Binder design against a bacterial cyclic nucleotide-binding domain

How can a small protein hold on to a surface where greasy side chains lie among polar ones, on strands bordered by loops? Covering nonpolar groups is generally favorable, but any polar group buried with them needs a new partner in place of water. That is the problem posed by this site on a bacterial cyclic nucleotide-binding domain-containing protein.

Target sequence: MARLKNLPQERPLPLASLIEARENQVLSMALAQSDRVQISLFSFADGESVSEEEYFGDTLYLILQGEAVITFDDQKIDLVPEDVLMVPAHKIHAIAGKGRFKMLQITLIDEER

The starting design, an 81-residue minibinder: MDLMFMLAQKFDRFDGVNLSVLYENELTLEISYDDIEELYKLLDKITKKVKKEVEKNGEKAKVYVIIDEGRAYHIVEFEPQ

The two are predicted to dock like this:
Amino acid sequence: MARLKNLPQERPLPLASLIEARENQVLSMALAQSDRVQISLFSFADGESVSEEEYFGDTLYLILQGEAVITFDDQKIDLVPEDVLMVPAHKIHAIAGKGRFKMLQITLIDEER
Amino acid sequence: MDLMFMLAQKFDRFDGVNLSVLYENELTLEISYDDIEELYKLLDKITKKVKKEVEKNGEKAKVYVIIDEGRAYHIVEFEPQ
Repeated sequence: MARLKNLPQERPLPLASLIEARENQVLSMALAQSDRVQISLFSFADGESVSEEEYFGDTLYLILQGEAVITFDDQKIDLVPEDVLMVPAHKIHAIAGKGRFKMLQITLIDEER
Repeated sequence: MDLMFMLAQKFDRFDGVNLSVLYENELTLEISYDDIEELYKLLDKITKKVKKEVEKNGEKAKVYVIIDEGRAYHIVEFEPQ
């Protein structure tokens, strides 16, 4: 059934310490095995970004380190550490860093596909 | 939509895929398995998913799968028809 993975069970750790991209990399690590929710930890090297994306469920972004910009058709939103932003299902957006950054993404999975 | 990033997110949901690394439009998957039969099943699932998404999106893809801590690797590569 659903379970969490890649997370400490005995000694707490800073979440951002679990992932570190090298130069010119983007790393993605799933923190859950579930048919209902995707929880992903990301590390983006300086200069890396994700082109336009959309998800079939609501998505939450939480910035852990560094700064990022989320771009929609006609606006940009700056995010700093501890900022959270929800992007509704089907809304197209892009994410880029102002330098290196790390984030947590939680996306609800719609079973109507 | 960025095909390689979408593939990374889909593969992250596979049992046995531990980390996805995107570098210069190439995707590398770090995997784990208990025995050789699980390895072959996982590689087959990855291959089928890449092929399906390449055909659906009309973009070529090349995915590396790291096996045995880098001692071997598997390449999955498809181009649209």

All structures and outcomes here come from comparing a model's predictions, and none from measurement. The binder meets the target through its first helix, its first strand and the loop between them. Each candidate is compared with the parent sequence, the best design up to that point, and every replacement is in the binder.

Q: What happens on changing valine 21 to alanine, in the binder's first strand?

A: The candidate is far less likely to bind, by the model. Val21 lies against the target's Gln25 and Leu27, whereas the alanine version cannot be placed reliably. A lone methyl group probably covers too little of that surface, and alanine also favors strands less than valine does.

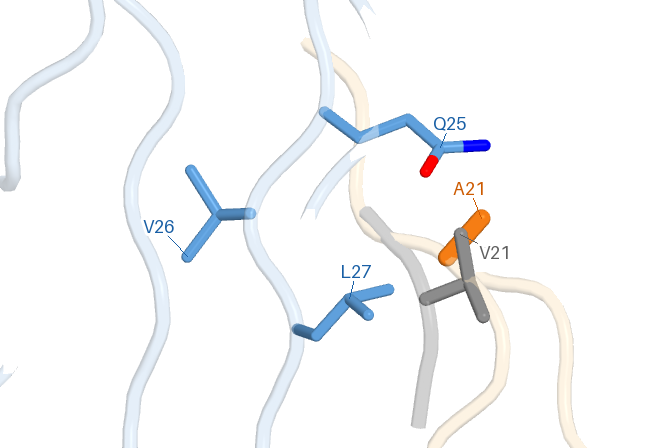
Valine 21 to alanine, laid onto the parent's pose near target Gln25, Val26 and Leu27, with the old side chain gray, the new one orange and target residues blue. Throughout, dashed lines are the polar contacts of just the one model drawn; the text goes by what most predictions agree on, which may be fewer bonds.

Q: How does leucine 22 to threonine fare, one step along the strand?

A: It brings a large predicted loss. Leu22 pairs its backbone with that of target Val26 and rests against the same residue. With threonine, the model finds no dependable arrangement. The shorter, more polar side chain may fail to supply the nonpolar cover that supports this pairing.

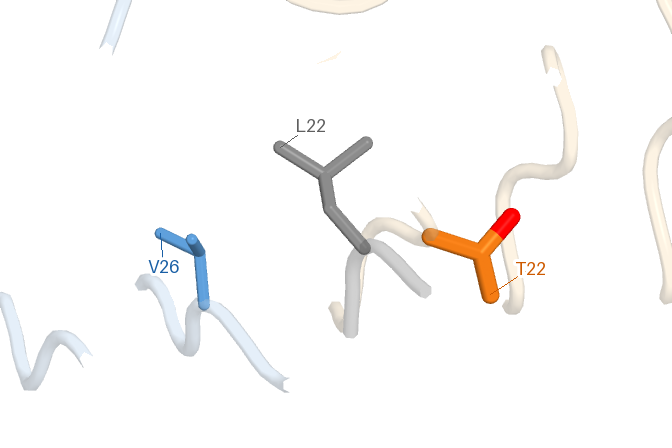
Leucine 22 to threonine, laid onto the parent's pose beside target Val26.

Q: What follows from tyrosine 23 to phenylalanine?

A: Binding becomes much less likely, by the model. Tyr23 sits against target Asn24, and without its hydroxyl the binder's placement is uncertain. A polar group may suit this polar neighborhood, but no hydrogen bond is seen for Tyr23, so the contacts leave the size of the loss unexplained.

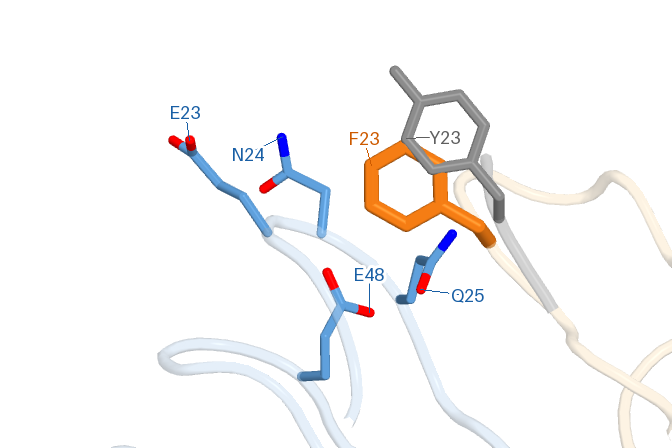
Tyrosine 23 to phenylalanine, laid onto the parent's pose near target Glu23, Asn24, Gln25 and Glu48.

Q: In the first helix, what does phenylalanine 5 to tryptophan do?

A: The prediction is essentially unchanged. Phe5 contacts target Phe42, Val50 and Glu53. Tryptophan keeps Phe42 and Val50, reaches Val26 and Phe44, and hydrogen-bonds to Glu53. The patch seems to have room for a larger ring without rewarding it, and the parent stays.

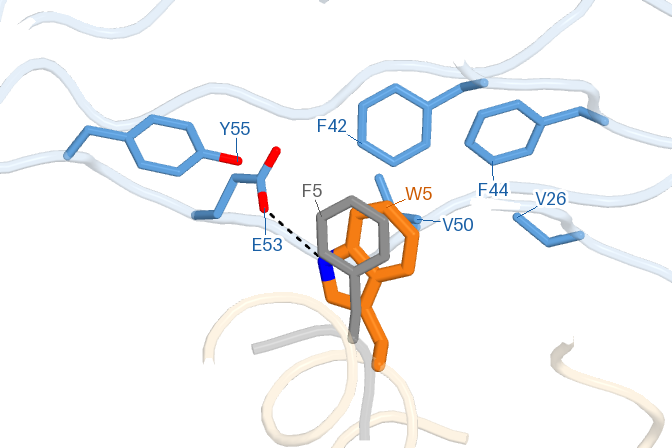
Phenylalanine 5 to tryptophan among target Val26, Phe42, Phe44, Val50, Glu53 and Tyr55.

Q: What is the effect of leucine 19 to isoleucine, back in the strand?

A: The predicted loss is large. Leu19 leans on target Met29, while the isoleucine candidate has no trustworthy pose. The two residues are isomers, so shape is the likely issue: isoleucine branches closer to the backbone and may not reach the target in the same way.

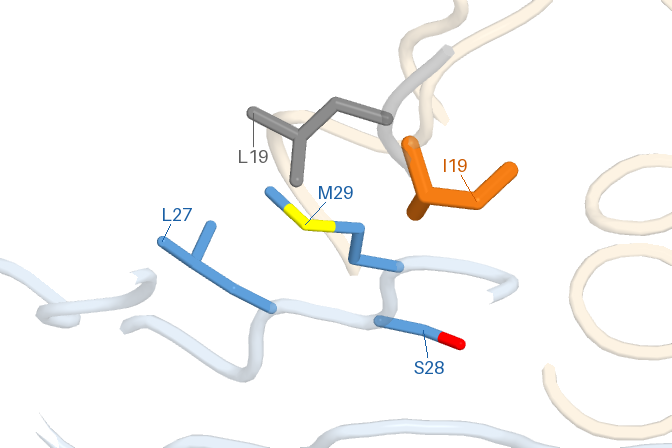
Leucine 19 to isoleucine, laid onto the parent's pose near target Leu27, Ser28 and Met29.

Q: And glutamate 24 to glycine, in the loop after that strand?

A: This is a predicted gain. Glu24 has no lasting contact with the target, and glycine only grazes target Asn24, so contacts explain little. Removing a charge or freeing the turn might help the neighboring strand settle. Gly24 is carried into the new parent sequence.

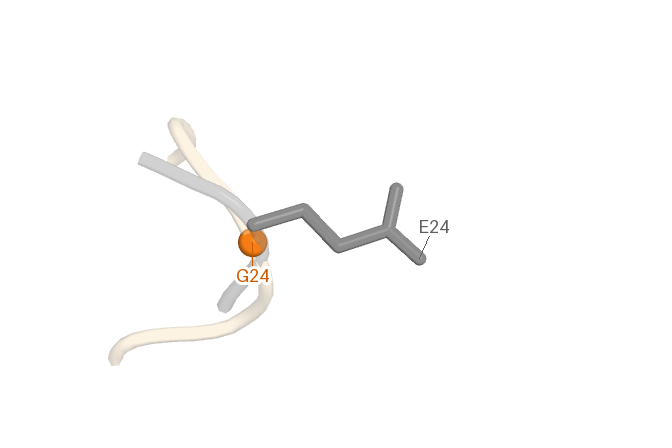
Glutamate 24 to glycine, with no target residue near enough to draw.

Q: What comes of phenylalanine 5 to tyrosine?

A: The candidate is about as likely to bind as its parent, by the model. Both rings rest on target Phe42 and Val50. Elsewhere, hydrogen bonds appear from binder Gln9 to target Gln105 and from binder Asp12 to target Ser40, without a net benefit. The added hydroxyl appears to be tolerated, and Phe5 stays.

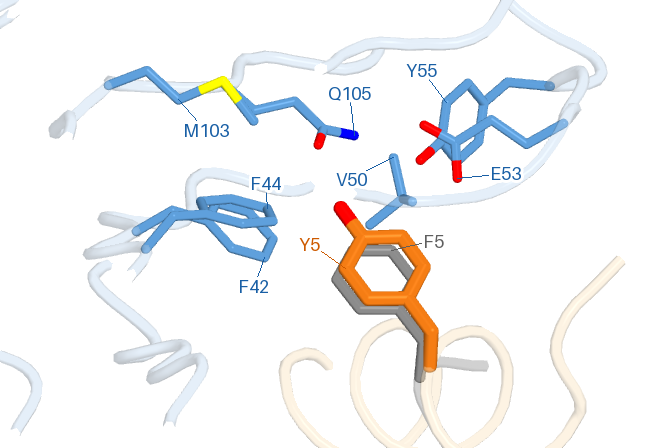
Phenylalanine 5 to tyrosine among target Phe42, Phe44, Val50, Glu53, Tyr55, Met103 and Gln105.

Q: How does the model respond to phenylalanine 14 to leucine, in the loop after the first helix?

A: It finds the candidate more likely to bind. Phe14 only brushes target Lys5, whereas Leu14 hydrogen-bonds to it through its backbone. Binder Asp12 also gains contact with target Met29, although the salt bridge from binder Asp15 to target Arg3 disappears. The smaller side chain may let the loop adopt a better position. Leu14 joins Gly24 in the parent.

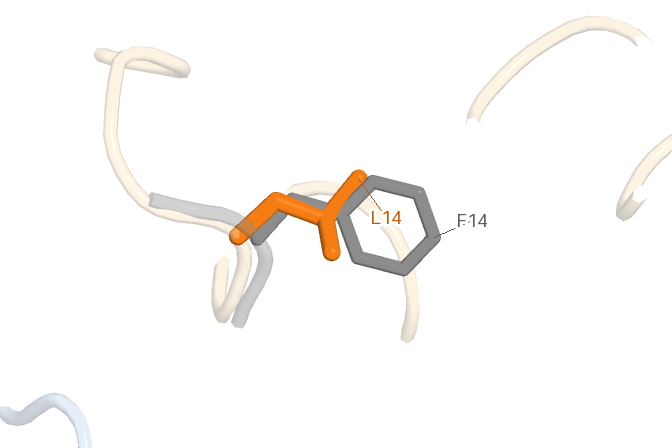
Phenylalanine 14 to leucine, with no target residue within drawing range.

Q: What does aspartate 12 to isoleucine do in the helix?

A: The result is a predicted loss. Asp12 hydrogen-bonds to target Ser28 and, through its backbone, to Lys5, while nestling against Ser28, Met29 and Ala30. Isoleucine keeps the packing but gives up both bonds, its backbone bonding to Gln33 instead. Binder Phe5 also loses target Phe42, and binder Gln9 its bond to Gln38. A small hydrogen-bond acceptor seems to fit here better than a hydrocarbon.

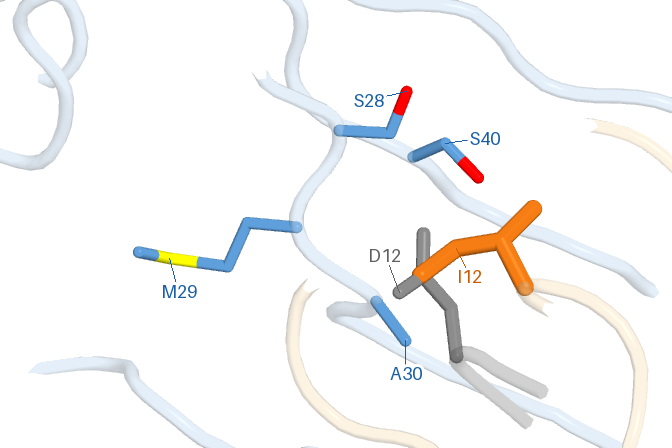
Aspartate 12 to isoleucine near target Ser28, Met29, Ala30 and Ser40.

Q: What about glutamine 9 to alanine, a helical turn earlier?

A: By the model, binding is far less likely. Gln9 hydrogen-bonds to target Gln38 and Tyr55 and lies against Phe42 and Tyr55, but alanine just skims Gln38. Binder Asp12 loses several contacts as well. Glutamine's length and amide tip probably anchor the helix in a way that a methyl cannot.

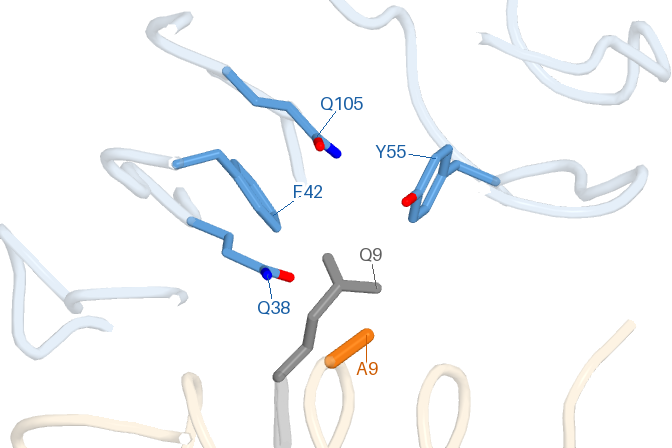
Glutamine 9 to alanine near target Gln38, Phe42, Tyr55 and Gln105.

Q: At the start of the chain, what follows from methionine 1 to glutamine?

A: The prediction hardly moves. Met1 makes no consistent target contact, and glutamine only flanks target Ser51. Binder Asp12 and Arg13 pick up contacts with target Ala30, to no overall effect. This terminal side chain probably contributes little, and the parent is kept.

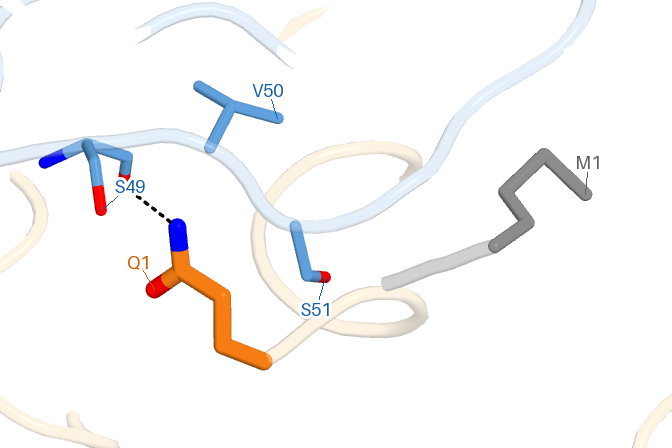
Methionine 1 to glutamine near target Ser49, Val50 and Ser51, with the old binder laid onto the new pose.

Q: How do phenylalanine 5 to tryptophan and tyrosine 23 to histidine fare together?

A: The pair gives a predicted loss. Trp5 adds target Phe44 and a hydrogen bond to Glu53, and His23 touches Gln25 as well as Asn24. Binder Asp15 regains its salt bridge, but Gln9 loses its bond to target Tyr55, and Asp12 its backbone bond to target Lys5. Tryptophan alone was neutral in an earlier parent, which casts suspicion on histidine without isolating it.

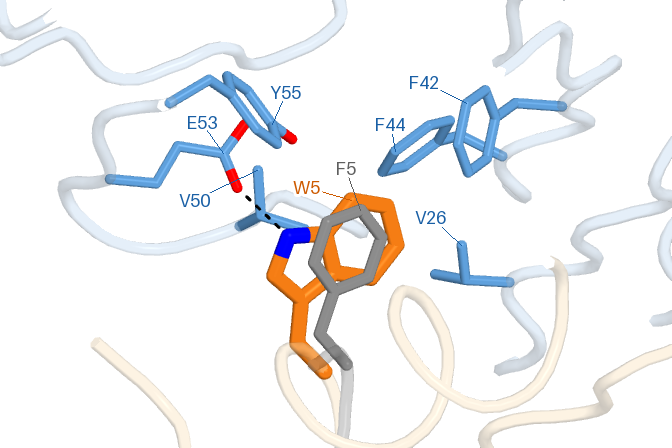
Phenylalanine 5 to tryptophan, one of the two replacements, among target Val26, Phe42, Phe44, Val50, Glu53 and Tyr55.

Q: What happens with aspartate 12 to phenylalanine plus aspartate 15 to glutamine?

A: There is a large predicted loss, and the binder shifts on the target. Phe12 meets target Ser28 and Phe42 but lacks aspartate's hydrogen bonds, while Gln15 touches target Gln33 just as Asp15 does. Binder Gln9 loses Phe42 and its bond to Tyr55. The bulky ring may displace the helix, though the two replacements cannot be judged separately.

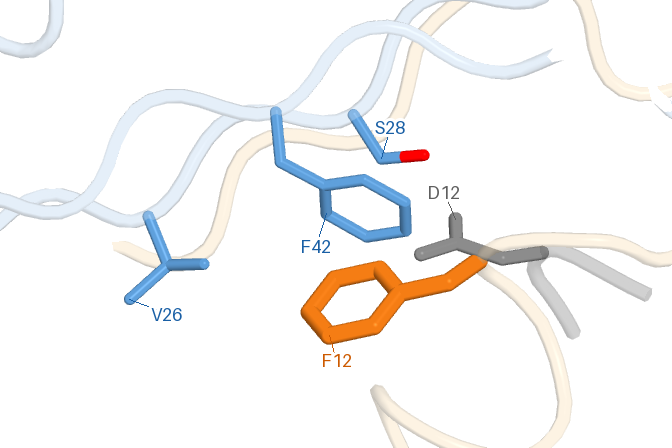
Aspartate 12 to phenylalanine near target Val26, Ser28 and Phe42, with the old binder laid onto the new pose.

Q: And aspartate 12 to glutamine with leucine 14 to isoleucine?

A: This candidate is less likely to bind, by the model. Gln12 hydrogen-bonds to the backbone of target Ser28 and Ala30 but no longer rests on Ser28 or Met29. Ile14 makes only glancing contact with target Gln33, and both positions lose their backbone bonds to target Lys5. The longer side chain at 12, the altered branching at 14, or both may unsettle this region.

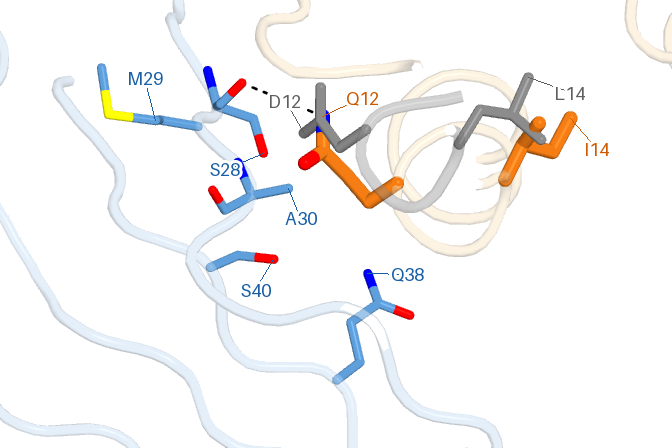
Aspartate 12 to glutamine and leucine 14 to isoleucine, with target Ser28, Met29, Ala30, Gln38 and Ser40.

Q: What results from methionine 1 to glycine with phenylalanine 11 to leucine?

A: Together they yield a predicted gain. Gly1 lightly touches target Ser51, Glu52 and Glu53, while helix position 11 has no stable target contact before or after. Elsewhere, binder Phe5 reaches target Phe44, Arg13 reaches Ala30, and Leu19 reaches Ile19. Less bulk may let the binder seat more closely, but neither replacement can be credited alone. Both enter the parent.

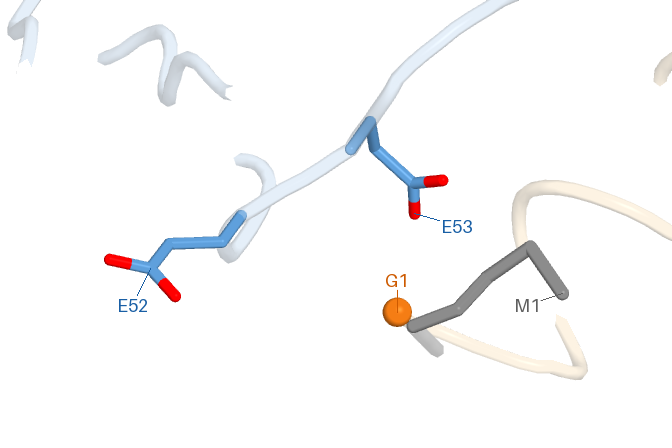
Methionine 1 to glycine beside target Glu52 and Glu53.

Q: What does leucine 19 to lysine do?

A: The model makes binding less likely. Leu19 now fits against target Ile19, Leu27 and Met29, and lysine keeps only Met29. A new contact between binder Met6 and target Tyr55 does not compensate. A slender, charged side chain presumably fills this greasy patch poorly, which, like the isoleucine result, suggests that leucine's shape matters.

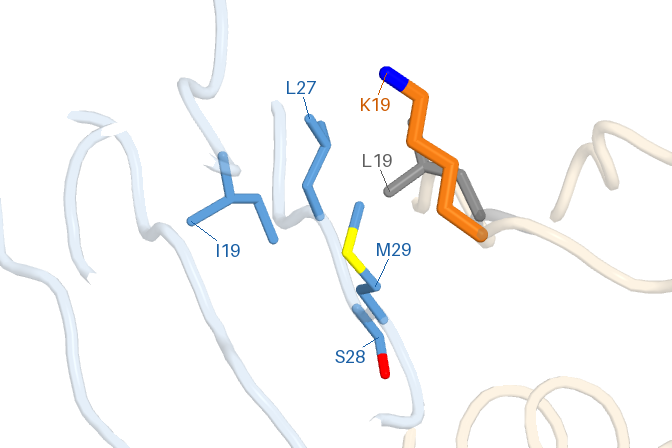
Leucine 19 to lysine near target Ile19, Leu27, Ser28 and Met29.

The best design overall carries methionine 1 to glycine, phenylalanine 11 to leucine, phenylalanine 14 to leucine and glutamate 24 to glycine. By the model, it is far more likely to bind than the starting design, and its interface is predicted with confidence.

Final sequence: GDLMFMLAQKLDRLDGVNLSVLYGNELTLEISYDDIEELYKLLDKITKKVKKEVEKNGEKAKVYVIIDEGRAYHIVEFEPQ

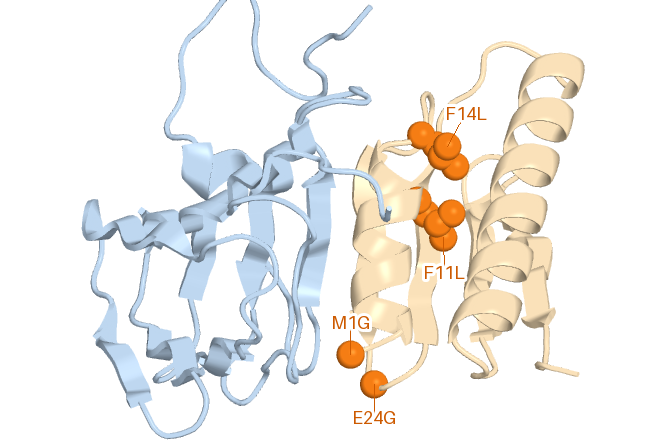
The whole final complex, with the target pale blue, the binder pale orange and the side chains that differ from the start as orange spheres.

For this target, the predictions favor a binder strand whose backbone at positions 20 and 22 pairs with target Ser28 and Val26. Along it they favor Leu19 against the target's Ile19, Leu27 and Met29, Val21 against Gln25 and Leu27, Leu22 against Val26, and Tyr23 beside Asn24. Even conservative replacements in this strand can carry large predicted losses.

In the helix, they favor an aromatic ring at position 5 over target Phe42 and Val50, with phenylalanine, tyrosine and tryptophan about equal. Gln9 supplies an amide for target Gln38 and Tyr55, and Asp12 a short acceptor for Ser28. Around this core, they favor leucine at 14, whose backbone bonds to target Lys5, glycine at 24, and Gly1 combined with Leu11. They argue against shrinking positions 9 or 21, putting a larger or greasier residue at 12, placing a charge or an early branch at 19, shortening 22 to a polar residue, and removing the hydroxyl at 23.